Researcher: The target is a bacterial TrmB family transcriptional regulator, with the sequence MQKLGFTGYEAKAYLGLLACQPASAYEVAKKSTIPTSKIYETINKLIVKGVVQPTTSADEQIQSYVALNPGDFLQQVRETTFSQTNELQPLLDAVNKTPDGDFIWPLSDHDQVVTKSHEIIRQARNSILISCWAEELKWLTEDLRNAESQGKKIALVHFGAPTQTIGATYHHPVEKTLYQEKGGRGLNLVADNTVLIASYRQDGSVDGAWSRSQSFVTVTEDYIKHDVYITKVTRFLNQEMLARFGAGYEKLRDVFDADA

The starting minibinder is SDSDVEGMSREELIEEIERVFSMILNVIMENGYETLKELMGDELDEVLDKMDEYAEDGDDWSPDELAELLISLREALEKMREKVRQ

Co-folded model of the target and the binder:
Amino acid sequence: MQKLGFTGYEAKAYLGLLACQPASAYEVAKKSTIPTSKIYETINKLIVKGVVQPTTSADEQIQSYVALNPGDFLQQVRETTFSQTNELQPLLDAVNKTPDGDFIWPLSDHDQVVTKSHEIIRQARNSILISCWAEELKWLTEDLRNAESQGKKIALVHFGAPTQTIGATYHHPVEKTLYQEKGGRGLNLVADNTVLIASYRQDGSVDGAWSRSQSFVTVTEDYIKHDVYITKVTRFLNQEMLARFGAGYEKLRDVFDADA
Amino acid sequence: SDSDVEGMSREELIEEIERVFSMILNVIMENGYETLKELMGDELDEVLDKMDEYAEDGDDWSPDELAELLISLREALEKMREKVRQ
């Protein structure tokens, strides 16, 4: 409750009422260990906030109080926060002189990557390009399915054999050396004008960033598309590719040898 | 009447003290602390301080001390109601 903008005494009074309501001001002070010199002010503040109300008591000379049940209380907090943030948005926008898309925002752990990934997918209006491994797809599946059901275009490059199809799903083969060469797993996500990149390293660390910078959107978009292009080429022309570039396409992978 | 106080058990004194103080708090809630402070002066704060002292140490008080508190609370309540009525 204190994290929600209530004082220590207000939190104690609310909890005391939940334990013993309907209760008089004195009964609340006693139950909650609030000084009797402070209880009247504390209850009045909760009444003003709409969290506590007076109720009928058997003794006309003693007022009893009840508190909003926990479900309704928390719903009121959510609605108040929603309204206040909506009122603040245009005021903050009017002060903000920073051009859109100039910054790259770091993501330093898994929870930040998850939270931002969900936001980007849920806010996508047109299309989603994504490159990921099974480990990351597990927590992305619900949002991607919802986006698909809303008619949004999805291209998914899945490292390793996919167990399901979401949008246009492309299987990127996982050769023994690929995981070691990349130093872990990559997550790359582009939706509209927003990009997220993340690295799940072998040592268990997570590093990433998100941006609306057009340069980073374009590079990541092209990276994902090029994986789609090569997947299509190798699917239809595999024999020719093996003959020209060797097993595992090793000559193709050698980018420093133009004649290989 | 204060004459009933002499016949009260410890438990009866405690019950009545808390009942009368609850009435005092109700008057404060209805009229506002600042209004009653103007009407009662320092006596209002003295009543509140006595009740905080009772809440902290009341288990150690004698029946005579409890009876004195009850009488003072009844007197304060009557004075508060008279001042508000004016």

Modeller: Every structure and binding effect here comes from prediction, so each is presumably a fair guess, but none is a measurement.

Researcher: What does Asp59Lys do in the binder?

Modeller: Predicted binding is essentially unchanged. Neither side chain keeps a steady contact with the target from this spot in helix 4, which probably explains why reversing the charge matters so little. The starting design remains the parent.

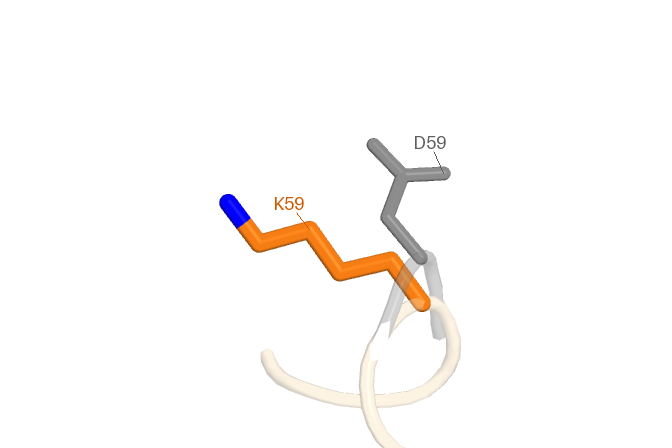
Asp59Lys, with the old side chain in gray and the new in orange; target residues, blue in these close-ups, are too distant to appear. Here and below, any dashes link polar atoms that lie close in one sampled model; the discussion ignores those that don't recur across predictions.

Researcher: And Met29Pro, in helix 2?

Modeller: Predicted affinity decreases sharply, so Met29 stays. The methionine lies against the target's Tyr40, Ile43, Asn44 and Tyr65, whereas the mutant cannot be placed on the target with confidence. Proline lacks both methionine's reach and a backbone NH, so it may remove packing and distort the helix at once.

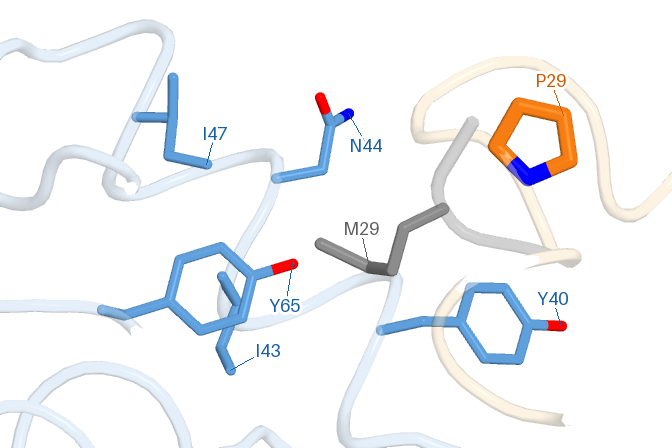
Met29Pro with target residues Tyr40, Ile43, Asn44, Ile47 and Tyr65.

Researcher: What about Ser62Thr?

Modeller: The modelled interface is about the same. This binder loop position makes no lasting target contact with either residue, and the replacement is not kept.

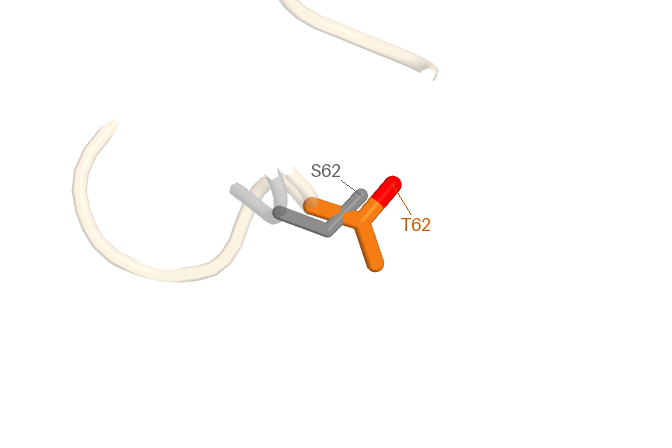
Ser62Thr, with no target residue near enough to draw.

Researcher: How does Ile28Phe fare?

Modeller: It is a poorer predicted binder, and is dropped. Ile28, in helix 2, rests against the target's Tyr40. The ring may be too bulky for that space, though the mutant's binding arrangement is too uncertain to show it.

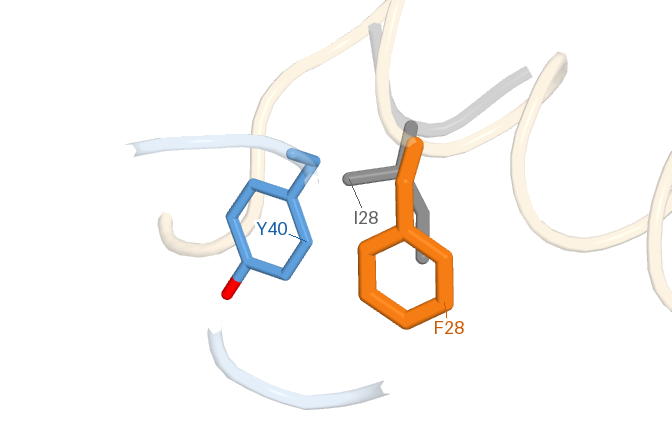
Ile28Phe beside the target's Tyr40.

Researcher: What happens with Asn26Thr?

Modeller: Predicted binding is stronger, and this mutant becomes the parent. From helix 2, asparagine touches the target's Gln61. Threonine instead meets Ile62 and Gln63 in the same loop and hydrogen bonds to the Gln63 backbone. Its pairing of a methyl and a hydroxyl plausibly suits a loop offering both a nonpolar side chain and accessible backbone.

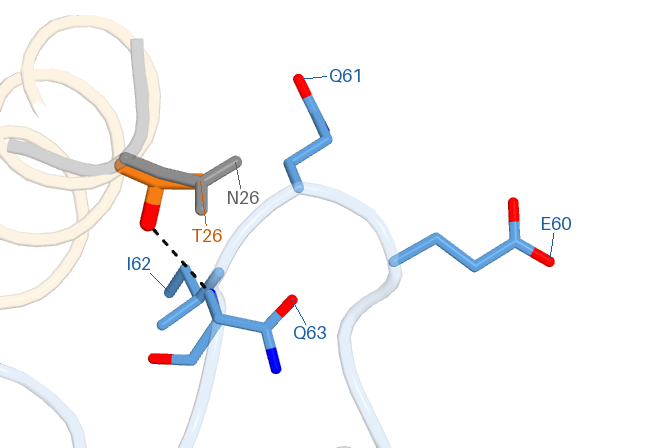
Asn26Thr with target residues Glu60, Gln61, Ile62 and Gln63.

Researcher: And Ile28Val on that parent?

Modeller: Predicted affinity holds steady, so Ile28 is retained. Valine reaches the target's Tyr40 just as isoleucine does. Taken with the phenylalanine result, this suggests that a modest branched side chain is enough here.

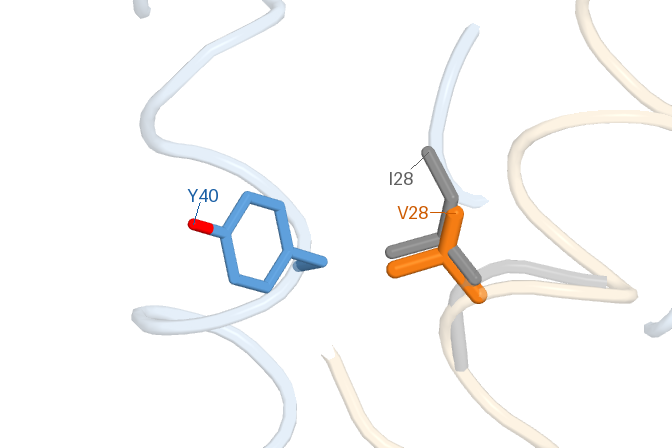
Ile28Val beside the target's Tyr40.

Researcher: What does Met51His do in helix 4?

Modeller: The modelled interface deteriorates badly, and Met51 stays. Methionine only grazes the target's Tyr26 and Thr36. Histidine presses against both and hydrogen bonds to Thr36, while the binder's Asp52 loses touch with the target's Pro35. These contacts do not readily explain so large a setback, but they show that an added hydrogen bond guarantees nothing.

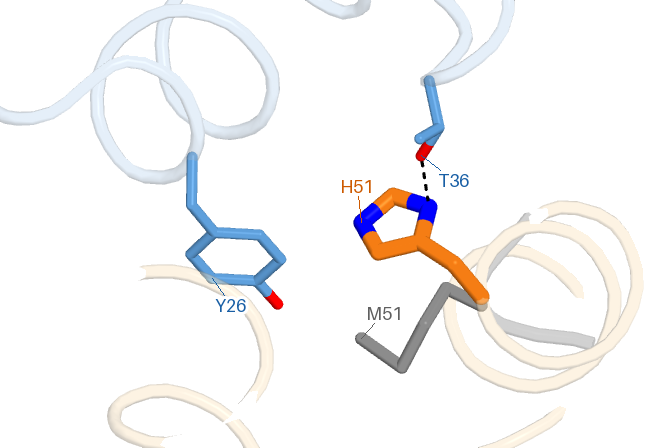
Met51His with target residues Tyr26 and Thr36.

Researcher: How about Leu25Ser, in helix 2?

Modeller: It is expected to enhance affinity greatly, and gives the new parent. Leucine contacts the target's Ala25, Tyr26 and Ile39. Serine keeps Ala25 and Tyr26, exchanges Ile39 for Tyr40, and hydrogen bonds to the Tyr26 backbone.

The surroundings shift too. The binder's Ser22 gains a hydrogen bond to the target's Ser24, Met29 reaches the target's Ala25, and Met51 settles against Thr36. Meanwhile, the binder's Phe21, Met29 and Asp52 lose contact with Thr36, Asn44 and Pro35, respectively. My inference is that a small polar side chain lets the helix sit more snugly while satisfying a target backbone group.

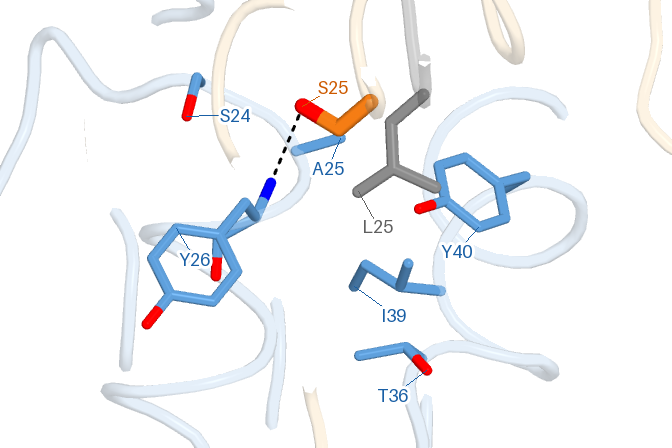
Leu25Ser with target residues Ser24, Ala25, Tyr26, Thr36, Ile39 and Tyr40.

Researcher: And Ser22Leu, a helical turn away?

Modeller: This mutant is a much poorer predicted binder, so Ser22 remains. Serine hydrogen bonds to the target's Ser24 and touches Ile62. Leucine keeps Ile62 and adds the target's Tyr26 and Glu27, but cannot form that bond. The binder's Thr26 picks up Gln61, while its Glu18, Met23 and Ser25 lose the target's Tyr26, Ile62 and Ala25, respectively. The extra bulk probably pushes the helix out of its close fit.

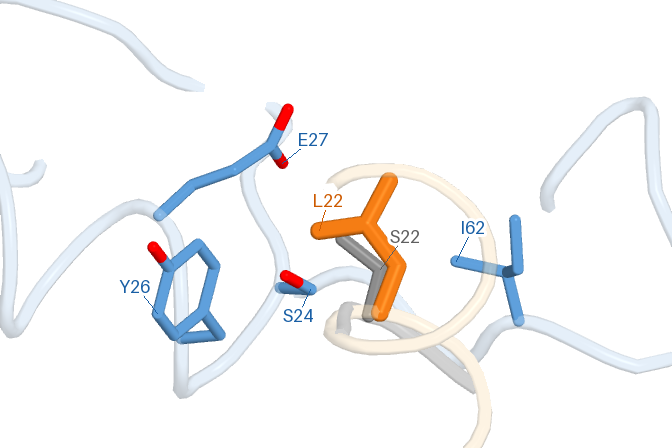
Ser22Leu with target residues Ser24, Tyr26, Glu27 and Ile62.

Researcher: What about Phe21His?

Modeller: There is no real change in predicted binding, and Phe21 is kept. Either ring lies against the target's Tyr26 from helix 2, and histidine also hydrogen bonds to it. That bond may only repay the cost of taking a polar ring out of water.

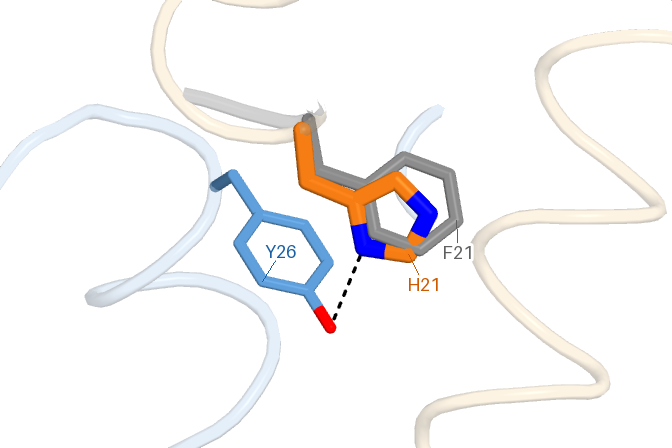
Phe21His beside the target's Tyr26.

Researcher: How does Glu18Met turn out?

Modeller: Predicted affinity is much the same, leaving the parent as it is. Glu18, in helix 2, touches the target's Tyr26 and forms a salt bridge with Lys30. Methionine lies against both without the charge pairing, and the backbone of the binder's Met51 gains a hydrogen bond to Tyr26. These gains may offset the lost bridge.

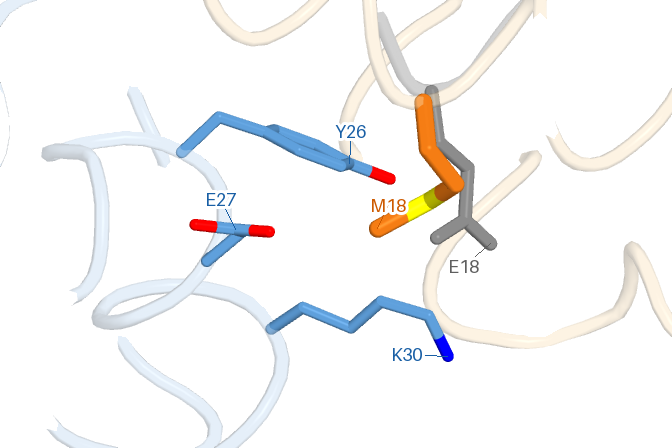
Glu18Met with target residues Tyr26, Glu27 and Lys30.

Researcher: And Leu48Met, in helix 4?

Modeller: The modelled interface neither improves nor deteriorates, so it is not adopted. Both residues touch the target's Thr36 and hydrogen bond to it through their backbone. Methionine swaps leucine's contact with Ser37 for Tyr40, while the binder's Tyr33 takes up Ser37. It looks like an even trade.

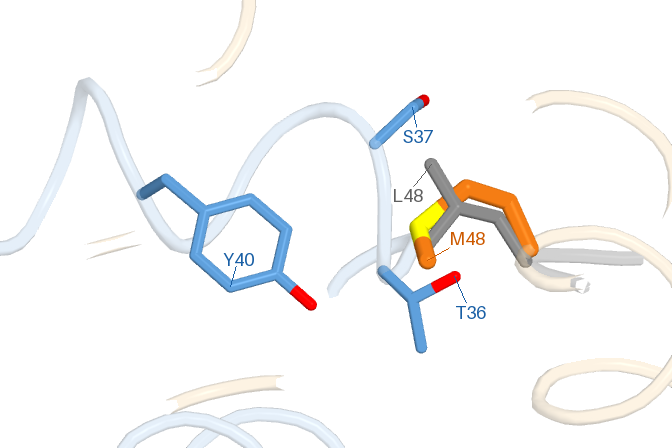
Leu48Met with target residues Thr36, Ser37 and Tyr40.

Researcher: What does Ser25Gly do?

Modeller: It is expected to reduce affinity, and Ser25 stays. Glycine gives up serine's contacts with the target's Ala25 and Tyr26, including the hydrogen bond, and only brushes Tyr40. The binder's Leu48 gains Tyr40, but Met29 loses the target's Ala25. Smallness alone therefore seems insufficient: serine's hydroxyl probably matters, and glycine may also loosen the helix.

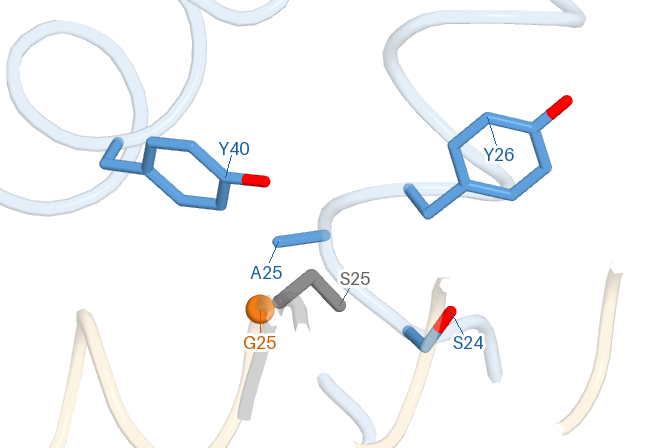
Ser25Gly with target residues Ser24, Ala25, Tyr26 and Tyr40.

Researcher: How about Leu48His?

Modeller: Predicted affinity increases, making this mutant the parent. Histidine preserves leucine's contacts with the target's Thr36 and Ser37, including the backbone hydrogen bond, and both touches and hydrogen bonds to Tyr40. The binder's Tyr33 also gains Ser37. Methionine brought that Tyr33 contact and reached Tyr40 without benefit, so the likely difference is bonding to Tyr40 while still holding Ser37.

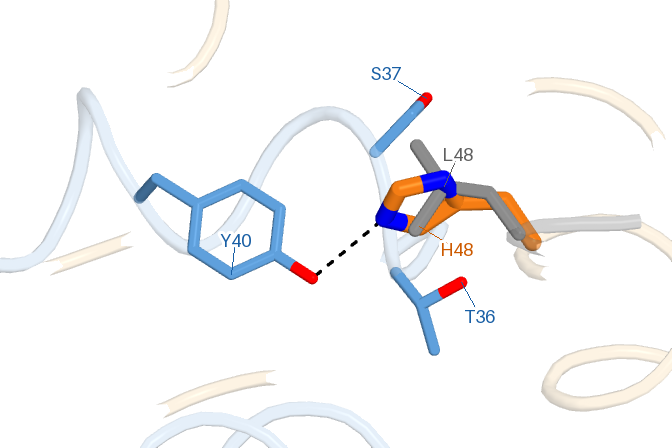
Leu48His with target residues Thr36, Ser37 and Tyr40.

Researcher: And Glu38Arg?

Modeller: Predicted binding stays level, and the parent stands. Neither charge engages the target consistently from this position in helix 3.

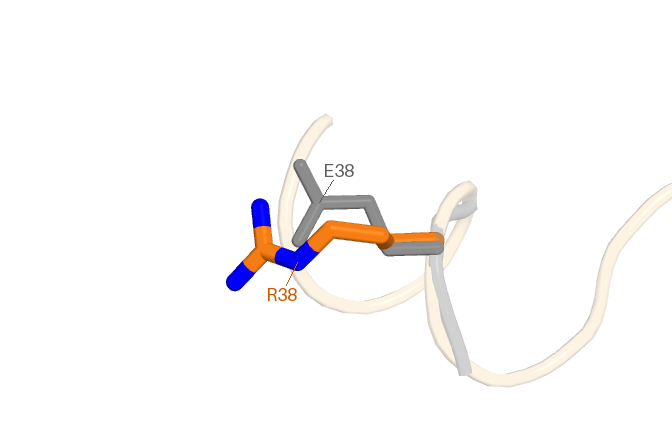
Glu38Arg, with no target residue within drawing range.

Researcher: What about Glu12Gln?

Modeller: It is a comparable predicted binder and is not carried forward. This part of helix 2 has no stable target contact, with or without the charge.

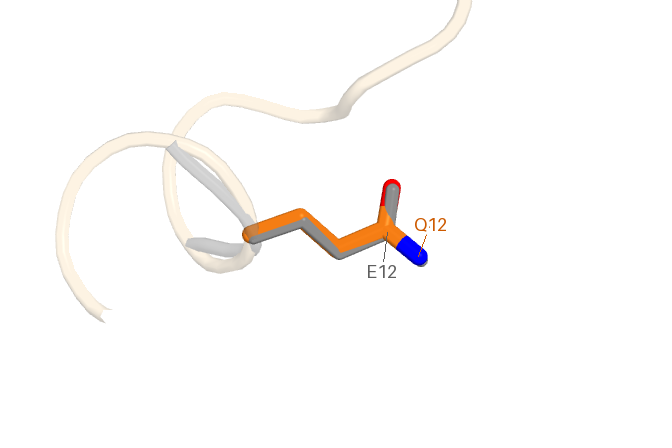
Glu12Gln, with no target residue close enough to show.

Researcher: Which design comes out best overall?

Modeller: The one carrying Leu25Ser+Asn26Thr+Leu48His, which has a confidently modelled interface and far stronger predicted binding than the start. Its sequence is SDSDVEGMSREELIEEIERVFSMISTVIMENGYETLKELMGDELDEVHDKMDEYAEDGDDWSPDELAELLISLREALEKMREKVRQ

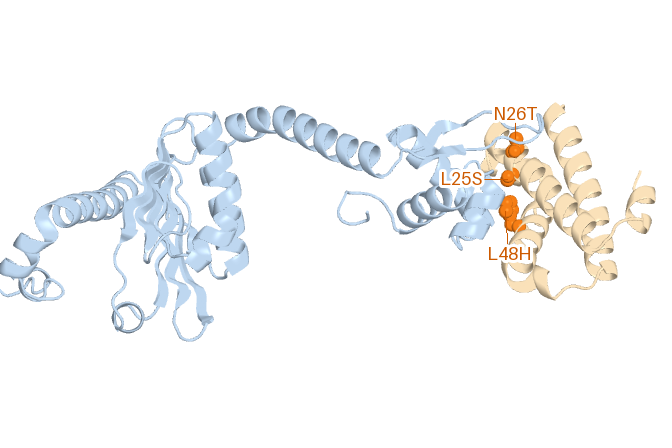
The final complex, with the target in pale blue, the binder in pale orange and side chains that differ from the start as orange spheres.

Researcher: What does this target want from a binder?

Modeller: The predictions favor small hydroxyl-bearing side chains along binder helix 2: Ser22 bonding to the target's Ser24, Ser25 to the backbone of its Tyr26, and Thr26 to the backbone of its Gln63. Around them, they favor a ring at binder position 21 against Tyr26, isoleucine or valine at 28 against Tyr40, and Met29 reaching the target's Ala25, Tyr40, Ile43 and Tyr65.

In helix 4, they favor His48 bonding to Tyr40, with Met51 beside Tyr26 and Thr36. The binder's Arg19, Met23, Tyr33, Asp52 and Arg81 also contact the target, but their preferences are untested. The salt bridge at 18 appears replaceable, and the replacements away from the interface make little difference.

The predictions argue against leucine at binder position 22 or 25, glycine at 25, phenylalanine at 28, proline at 29 and histidine at 51. Overall, they favor a close fit with well-placed hydrogen bonds over added bulk.